The nanobody covered a surface of helices, strands and loops on UPF0102 protein MGEO_03835 from Rhodobacterales, where hydrophobic side chains lay among charged ones. All structures and binding outcomes described here were computed, and only experiments could confirm them.

Target sequence: MHRTNYHAGVSAEQAVARHYQDRGAVLRETRWRGRSGEIDLILSEGDRVVFVEVKKSRTHAQAVQRVTARQIGRIMRSAEDYLGRCPAGALTDARLDVALVDAEGRIDILPNASMGF

Starting nanobody: EVQLVESGGGVVQPGGSLRLSCAASGFTSDILAMYWYRQAAGIERELIASILLGGLINYVDSVKGRFTISRDNSENTMYLQMNSLRAEDTGLYYCASISRGGFSSRGHVMDYWGQGTLVTVSS

Numbering is sequential along each chain and follows no antibody scheme. At the start, binder CDR1 rested against target H60, A61 and D108, while the CDR2 leucines covered target A61, V64, A69 and L110. The binder's framework met target N112 and M115, and its CDR3 reached target R95 and L110. Each step made replacements in the best design so far, called the baseline, and was compared with it.

## Step 1: M110->T

The CDR3 replacement M110->T was expected to reduce affinity greatly. Binder M110 had only grazed target P111, yet with threonine the nanobody could not be placed reliably on the target. So slight a contact did not explain the loss.

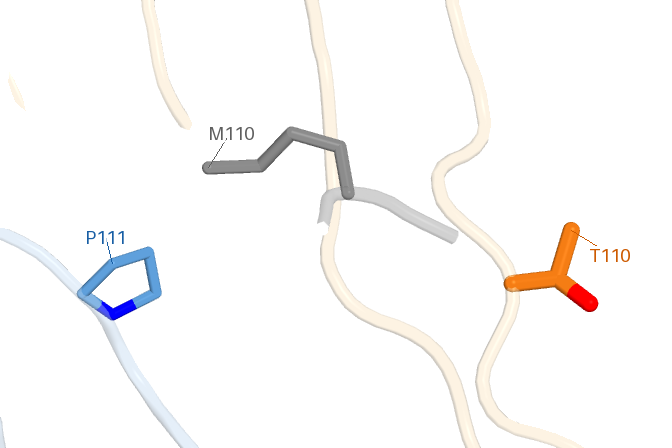
M110->T near target P111, overlaid on the earlier pose, with the old side chain gray, the new one orange and target residues blue. Dashes in these pictures mark polar contacts in a single prediction; a bond that most other predictions lack is treated as absent in the text.

## Step 2: M110->P

With M110->P, predicted affinity increased, and this design became the baseline. Proline made no lasting target contact, even where methionine had brushed target P111. Its ring restricts the backbone, so it may have held CDR3 in a useful shape that threonine did not support.

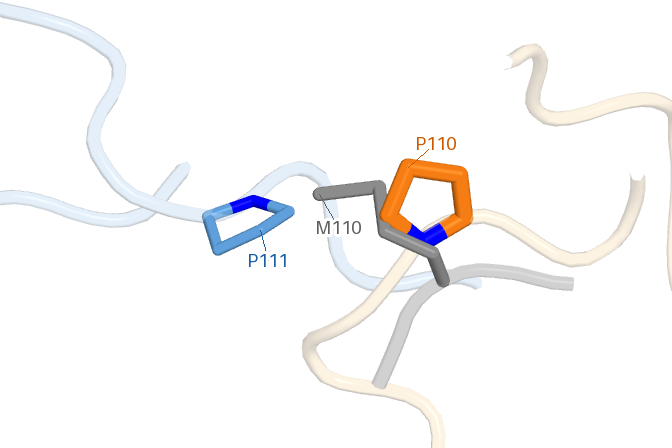
M110->P beside target P111.

## Step 3: L53->Q/S105->D

Computed binding went down with L53->Q/S105->D. In CDR2, leucine had lain against target A61, V64 and Q65, whereas glutamine kept only V64. In CDR3, aspartate formed a salt bridge with target R23 in place of a backbone hydrogen bond. Binder V60 gained contact with target M115, while binder H108 lost its hydrogen bond to target R95. The losses may have outweighed the salt bridge, but neither replacement was tested alone.

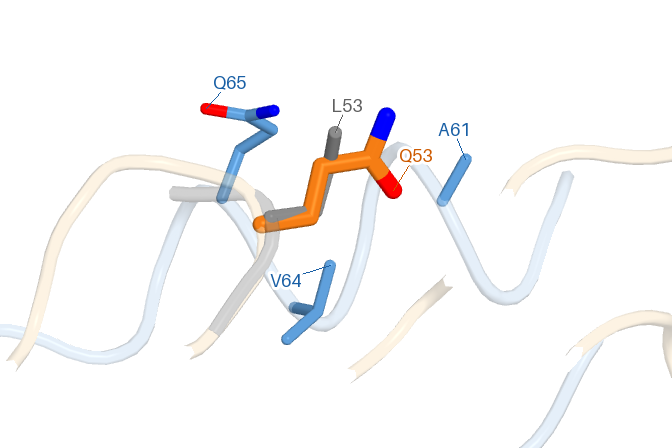
L53->Q with target A61, V64 and Q65.

## Step 4: G101->V

G101->V, in CDR3, was predicted to be severely damaging. The glycine backbone had hydrogen-bonded to target D108, and the valine variant had no dependable binding geometry. Glycine fits tight spaces and adopts backbone angles that valine disfavors, and this bond may have needed either property.

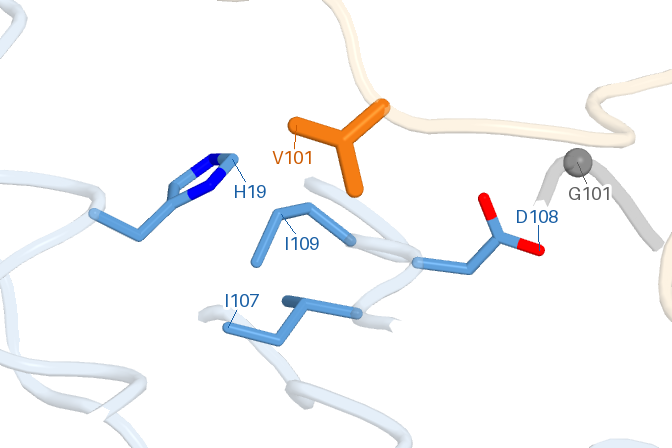
G101->V overlaid on the earlier pose, with target H19, I107, D108 and I109.

## Step 5: G102->W

One position along, G102->W gave what was expected to be a much weaker binder. Glycine had made only a glancing contact with target D108, and with tryptophan the complex became uncertain. A residue that contributes little contact can still matter, perhaps here by letting the loop turn.

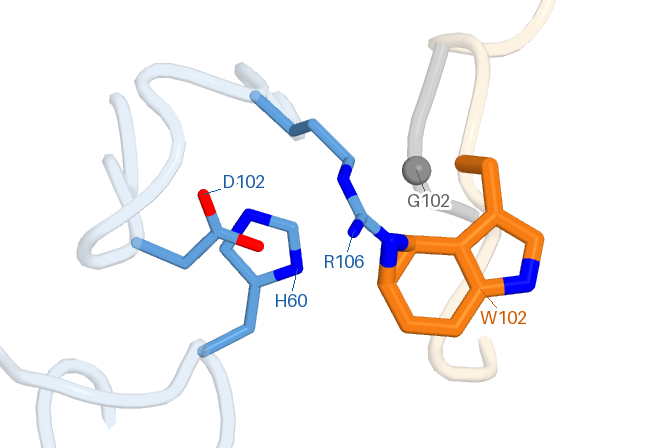
G102->W near target H60, D102 and R106.

## Step 6: L52->F/R100->F

Predicted affinity decreased with L52->F/R100->F. In CDR2, F52 kept leucine's contacts with target V64, V67 and L110 and added A113. In CDR3, F100 still touched target H60 and lay against target R106 without arginine's like charge. Binder A33 and V60 also picked up target L110 and M115, respectively. These apparent gains did not explain the decline, which could not be assigned to either ring.

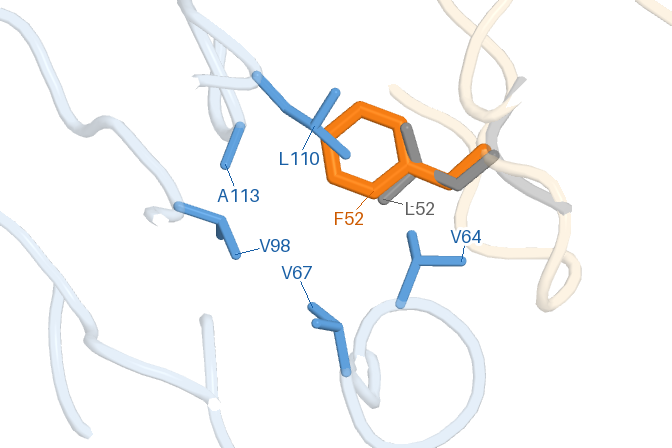
L52->F among target V64, V67, V98, L110 and A113.

## Step 7: G101->L

G101->L sent computed binding down sharply. No convincing complex emerged to preserve glycine's backbone bond to target D108. Leucine, unlike valine, does not branch next to the backbone, so their shared outcome suggested a need for glycine's small size or flexibility.

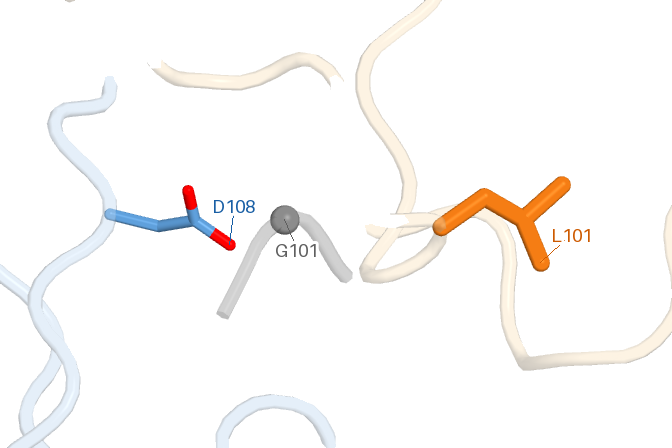
G101->L overlaid on the earlier pose beside target D108.

## Step 8: G54->H

In CDR2, G54->H was expected to reduce affinity substantially. Glycine had skimmed target Q65, while histidine pressed against Q65 and V67 and hydrogen-bonded to the V67 backbone. Binder L56 and V60 gained contacts with target V67 and M115, but binder H108 lost its bond to target R95. Making room for histidine may have disturbed the fit elsewhere.

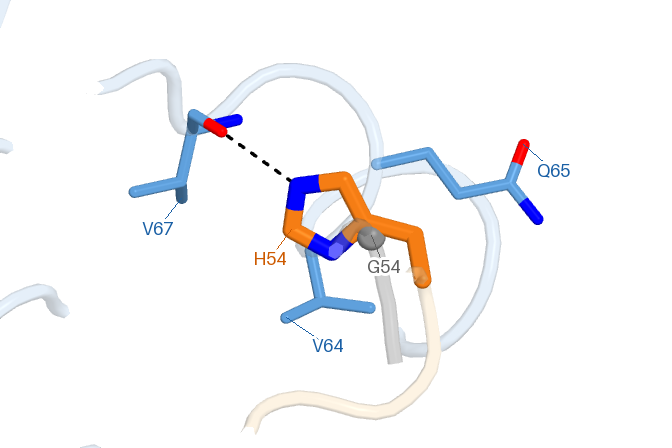
G54->H with target V64, Q65 and V67.

## Step 9: S99->D

The S99->D variant was expected to be a weaker binder. This CDR3 serine had lightly touched target D108, and aspartate found no steady partner. Repulsion between the two acidic side chains was one possible cause.

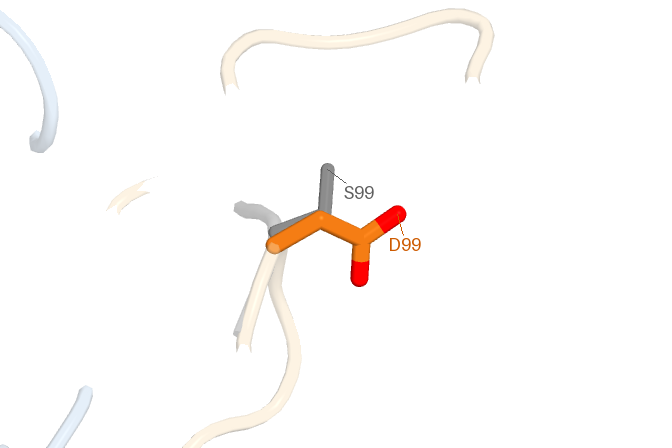
S99->D, with no target residue close enough to be drawn.

## Step 10: L52->I

With L52->I, predicted affinity decreased steeply. Leucine had nestled against target V64, V67 and L110, but isoleucine left the nanobody's placement unresolved. The two have the same size and similar hydrophobicity, which pointed to shape as the likely requirement here.

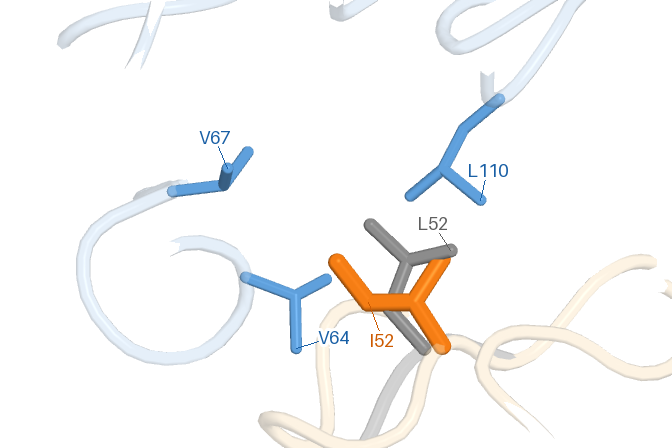
L52->I with target V64, V67 and L110.

## Step 11: G102->F

G102->F was predicted to be highly damaging. Where glycine had sat just within reach of target D108, phenylalanine yielded no trustworthy bound arrangement. Together with tryptophan, this suggested that the loop could not accommodate an aromatic ring here, although smaller side chains went untested.

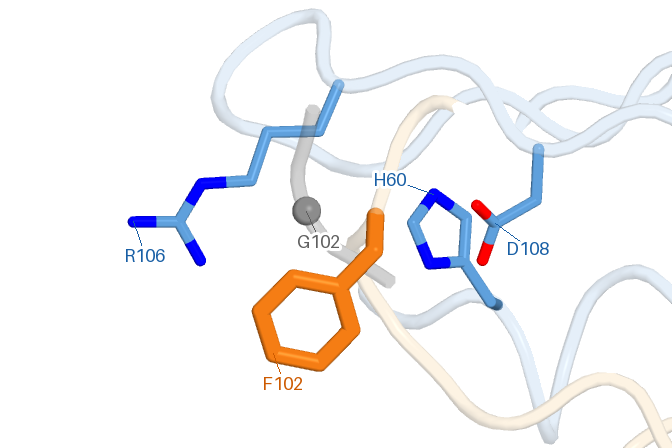
G102->F near target H60, R106 and D108.

## Step 12: R100->S

R100->S was expected to enhance affinity, and it joined P110 in the baseline. Arginine had leaned on target H60 while holding its positive charge near target R106. Serine hydrogen-bonded to H60 instead. It probably suited this spot by offering a polar partner and relieving repulsion while taking up very little room.

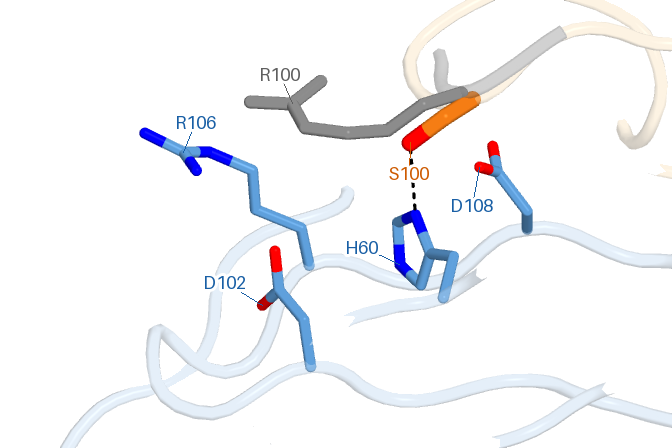
R100->S with target H60, D102, R106 and D108.

## Step 13: S100->H

Computed binding went far down with S100->H. Histidine retained a hydrogen bond to target H60, rested against it and added a bond to target D108, while binder F103 gained contact with target I109. The contacts alone did not account for the drop, but the ring may have been too large for the loop to sit comfortably.

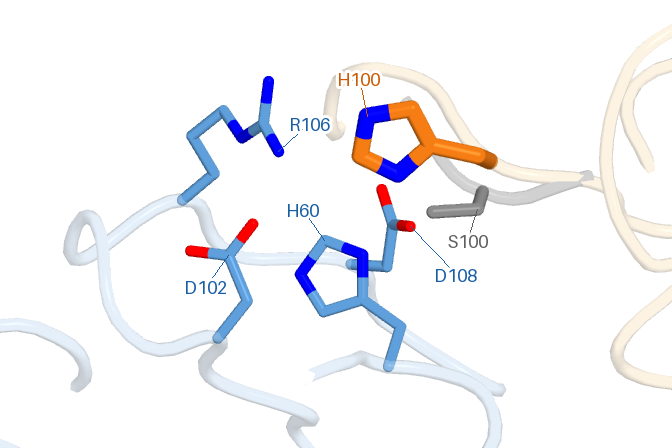
S100->H with target H60, D102, R106 and D108.

## Step 14: H108->D

The CDR3 replacement H108->D was predicted to be tolerated, with affinity about unchanged, and the baseline kept histidine. That histidine had hydrogen-bonded to target E45 and R95 and lain against R95. Aspartate exchanged these contacts for a salt bridge with target R48, apparently an even trade.

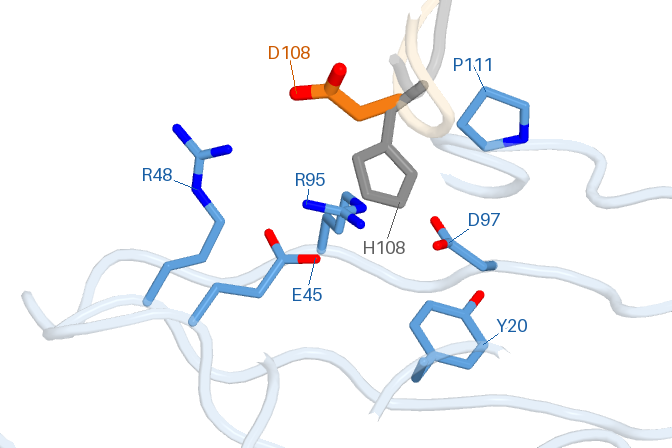
H108->D amid target residues including E45, R48 and R95.

## Step 15: S50->R

S50->R, in CDR2, was expected to make a far weaker binder. Serine had scarcely reached target M115, whereas arginine contacted target A113 and M115 and hydrogen-bonded to the N112 and A113 backbone. Binder L56 also gained target T68. However, binder L47 lost target N112, and binder N58 and H108 lost their bonds to target A113 and E45, respectively. The long side chain seemed to displace interactions worth more than its own.

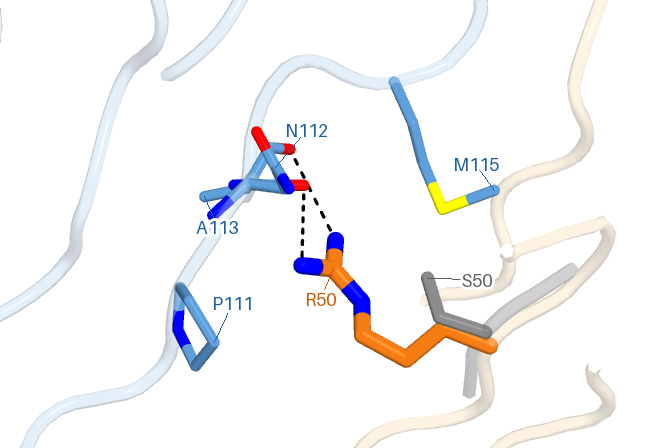
S50->R beside target P111, N112, A113 and M115.

## Step 16: S100->Y

Predicted affinity decreased greatly with S100->Y. Tyrosine lay against target H60 and R106 and hydrogen-bonded to R106, giving up serine's bond to H60. Since histidine had kept that bond and also fared badly, bulk was the likelier common cause.

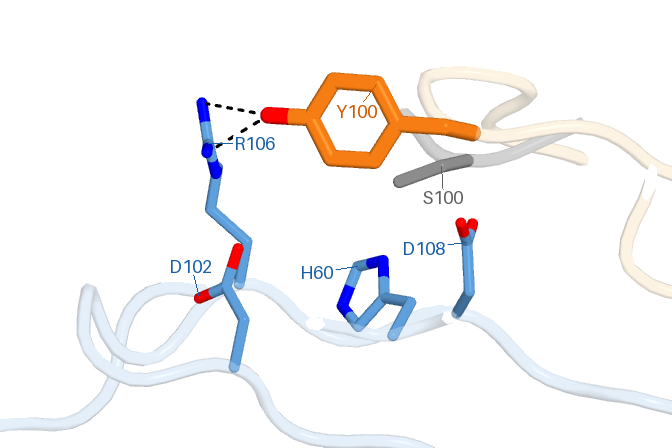
S100->Y with target H60, D102, R106 and D108.

## Step 17: G107->T/H108->D

Computed binding went up with G107->T/H108->D, and both replacements entered the baseline. Binder G107 had made no persistent contact, but threonine fitted against target Y20 and I109 and hydrogen-bonded to target E45 and R95. It thus took over histidine's polar partners, while binder D108 formed a salt bridge with target R48. Because H108->D alone had been neutral, the gain probably came from threonine, with its methyl and hydroxyl groups, or from the pairing.

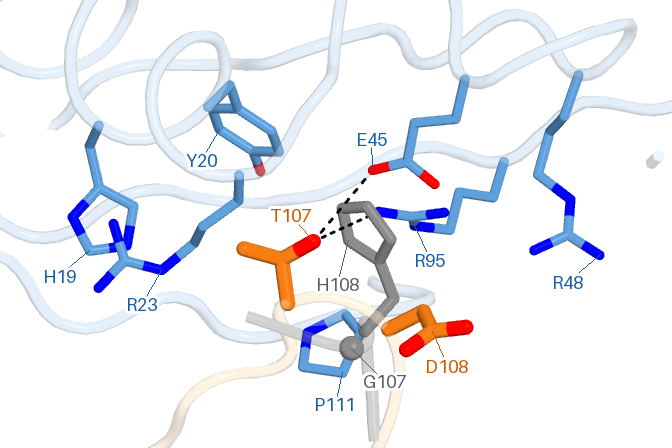
G107->T/H108->D with the old binder overlaid on the new pose, near target residues including Y20, E45, R48 and R95.

## Step 18: D30->L

In CDR1, D30->L was predicted to be very damaging. Aspartate had rested on target A61, but the nanobody shifted and leucine met target S114 instead. The loss may therefore have reflected a poorer fit across the interface, although the contacts did not show why the binder moved.

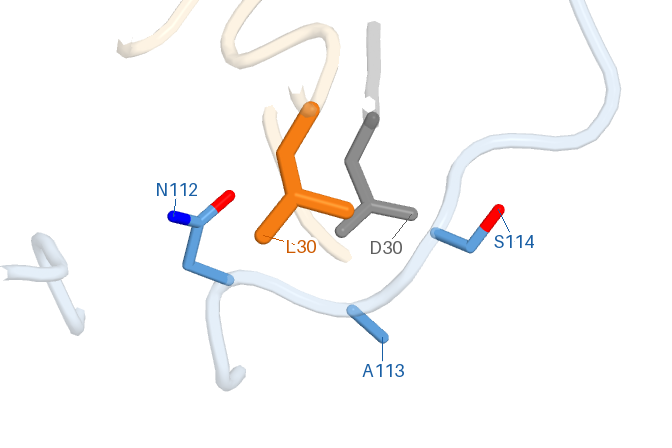
D30->L with the old binder overlaid on the new pose, near target N112, A113 and S114.

## Step 19: I98->L/D108->R

The CDR3 pair I98->L/D108->R was expected to reduce affinity drastically. Binder I98 had covered target L110 and P111, and binder D108 had paired with target R48, but the variant had no well-defined position on the target. Reversing the charge could have turned attraction into repulsion, and leucine could have spoiled the hydrophobic fit. Their effects could not be separated.

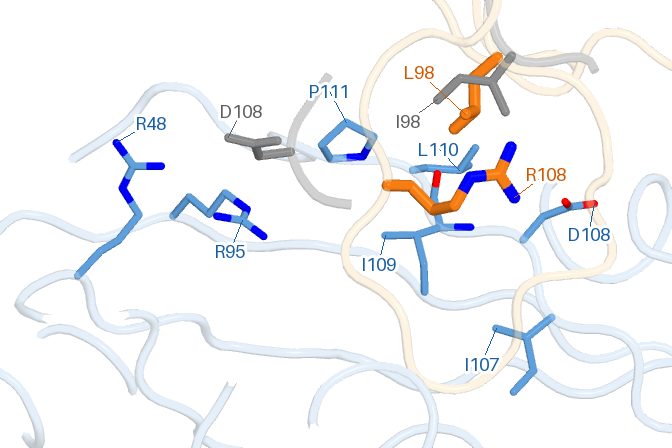
I98->L/D108->R overlaid on the earlier pose, with target residues including R48, R95, L110 and P111.

## The resulting design

The best design came from step 17 and carried R100->S/G107->T/H108->D/M110->P, all in CDR3. It was expected to be a much stronger binder than the starting nanobody, and its interface was modelled with confidence.

Final nanobody: EVQLVESGGGVVQPGGSLRLSCAASGFTSDILAMYWYRQAAGIERELIASILLGGLINYVDSVKGRFTISRDNSENTMYLQMNSLRAEDTGLYYCASISSGGFSSRTDVPDYWGQGTLVTVSS

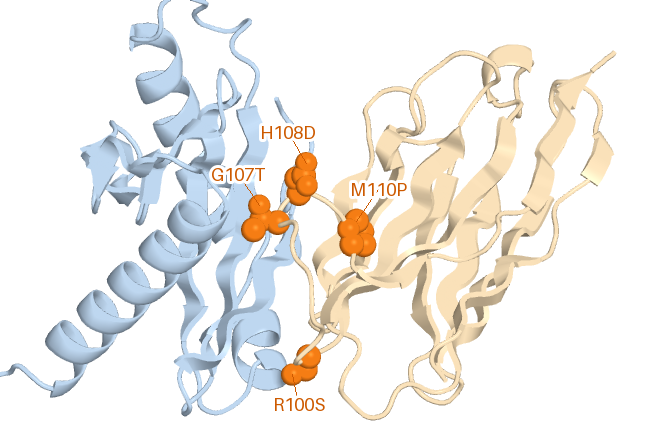
The whole final complex, with the target pale blue, the binder pale orange and side chains that differ from the start as orange spheres.

## What this target wanted

The predictions favored a hydrophobic center of aliphatic side chains: binder L52 on target V64, V67 and L110, binder L53 on target A61 and V64, and binder I98 on target L110 and P111. Binder L32, L47, L56 and V60 extended the contact, and binder N58 bonded to the target A113 backbone, though none of these was varied.

Around that center, they favored compact polar residues in the binder: serine at 100 for target H60, threonine at 107 for target Y20, I109, E45 and R95, and an accompanying aspartate at 108 for target R48. Binder D30, P110 and the glycines at 54, 101 and 102 were also preferred, the proline and glycines probably for loop shape or a close fit.

The predictions argued against large side chains at binder positions 50 and 100, bulk in place of those glycines, leucine at 30, isoleucine at 52, aspartate at 99 and threonine at 110. Larger residues often added contacts while computed binding fell, so the favored additions were those that left the existing fit intact.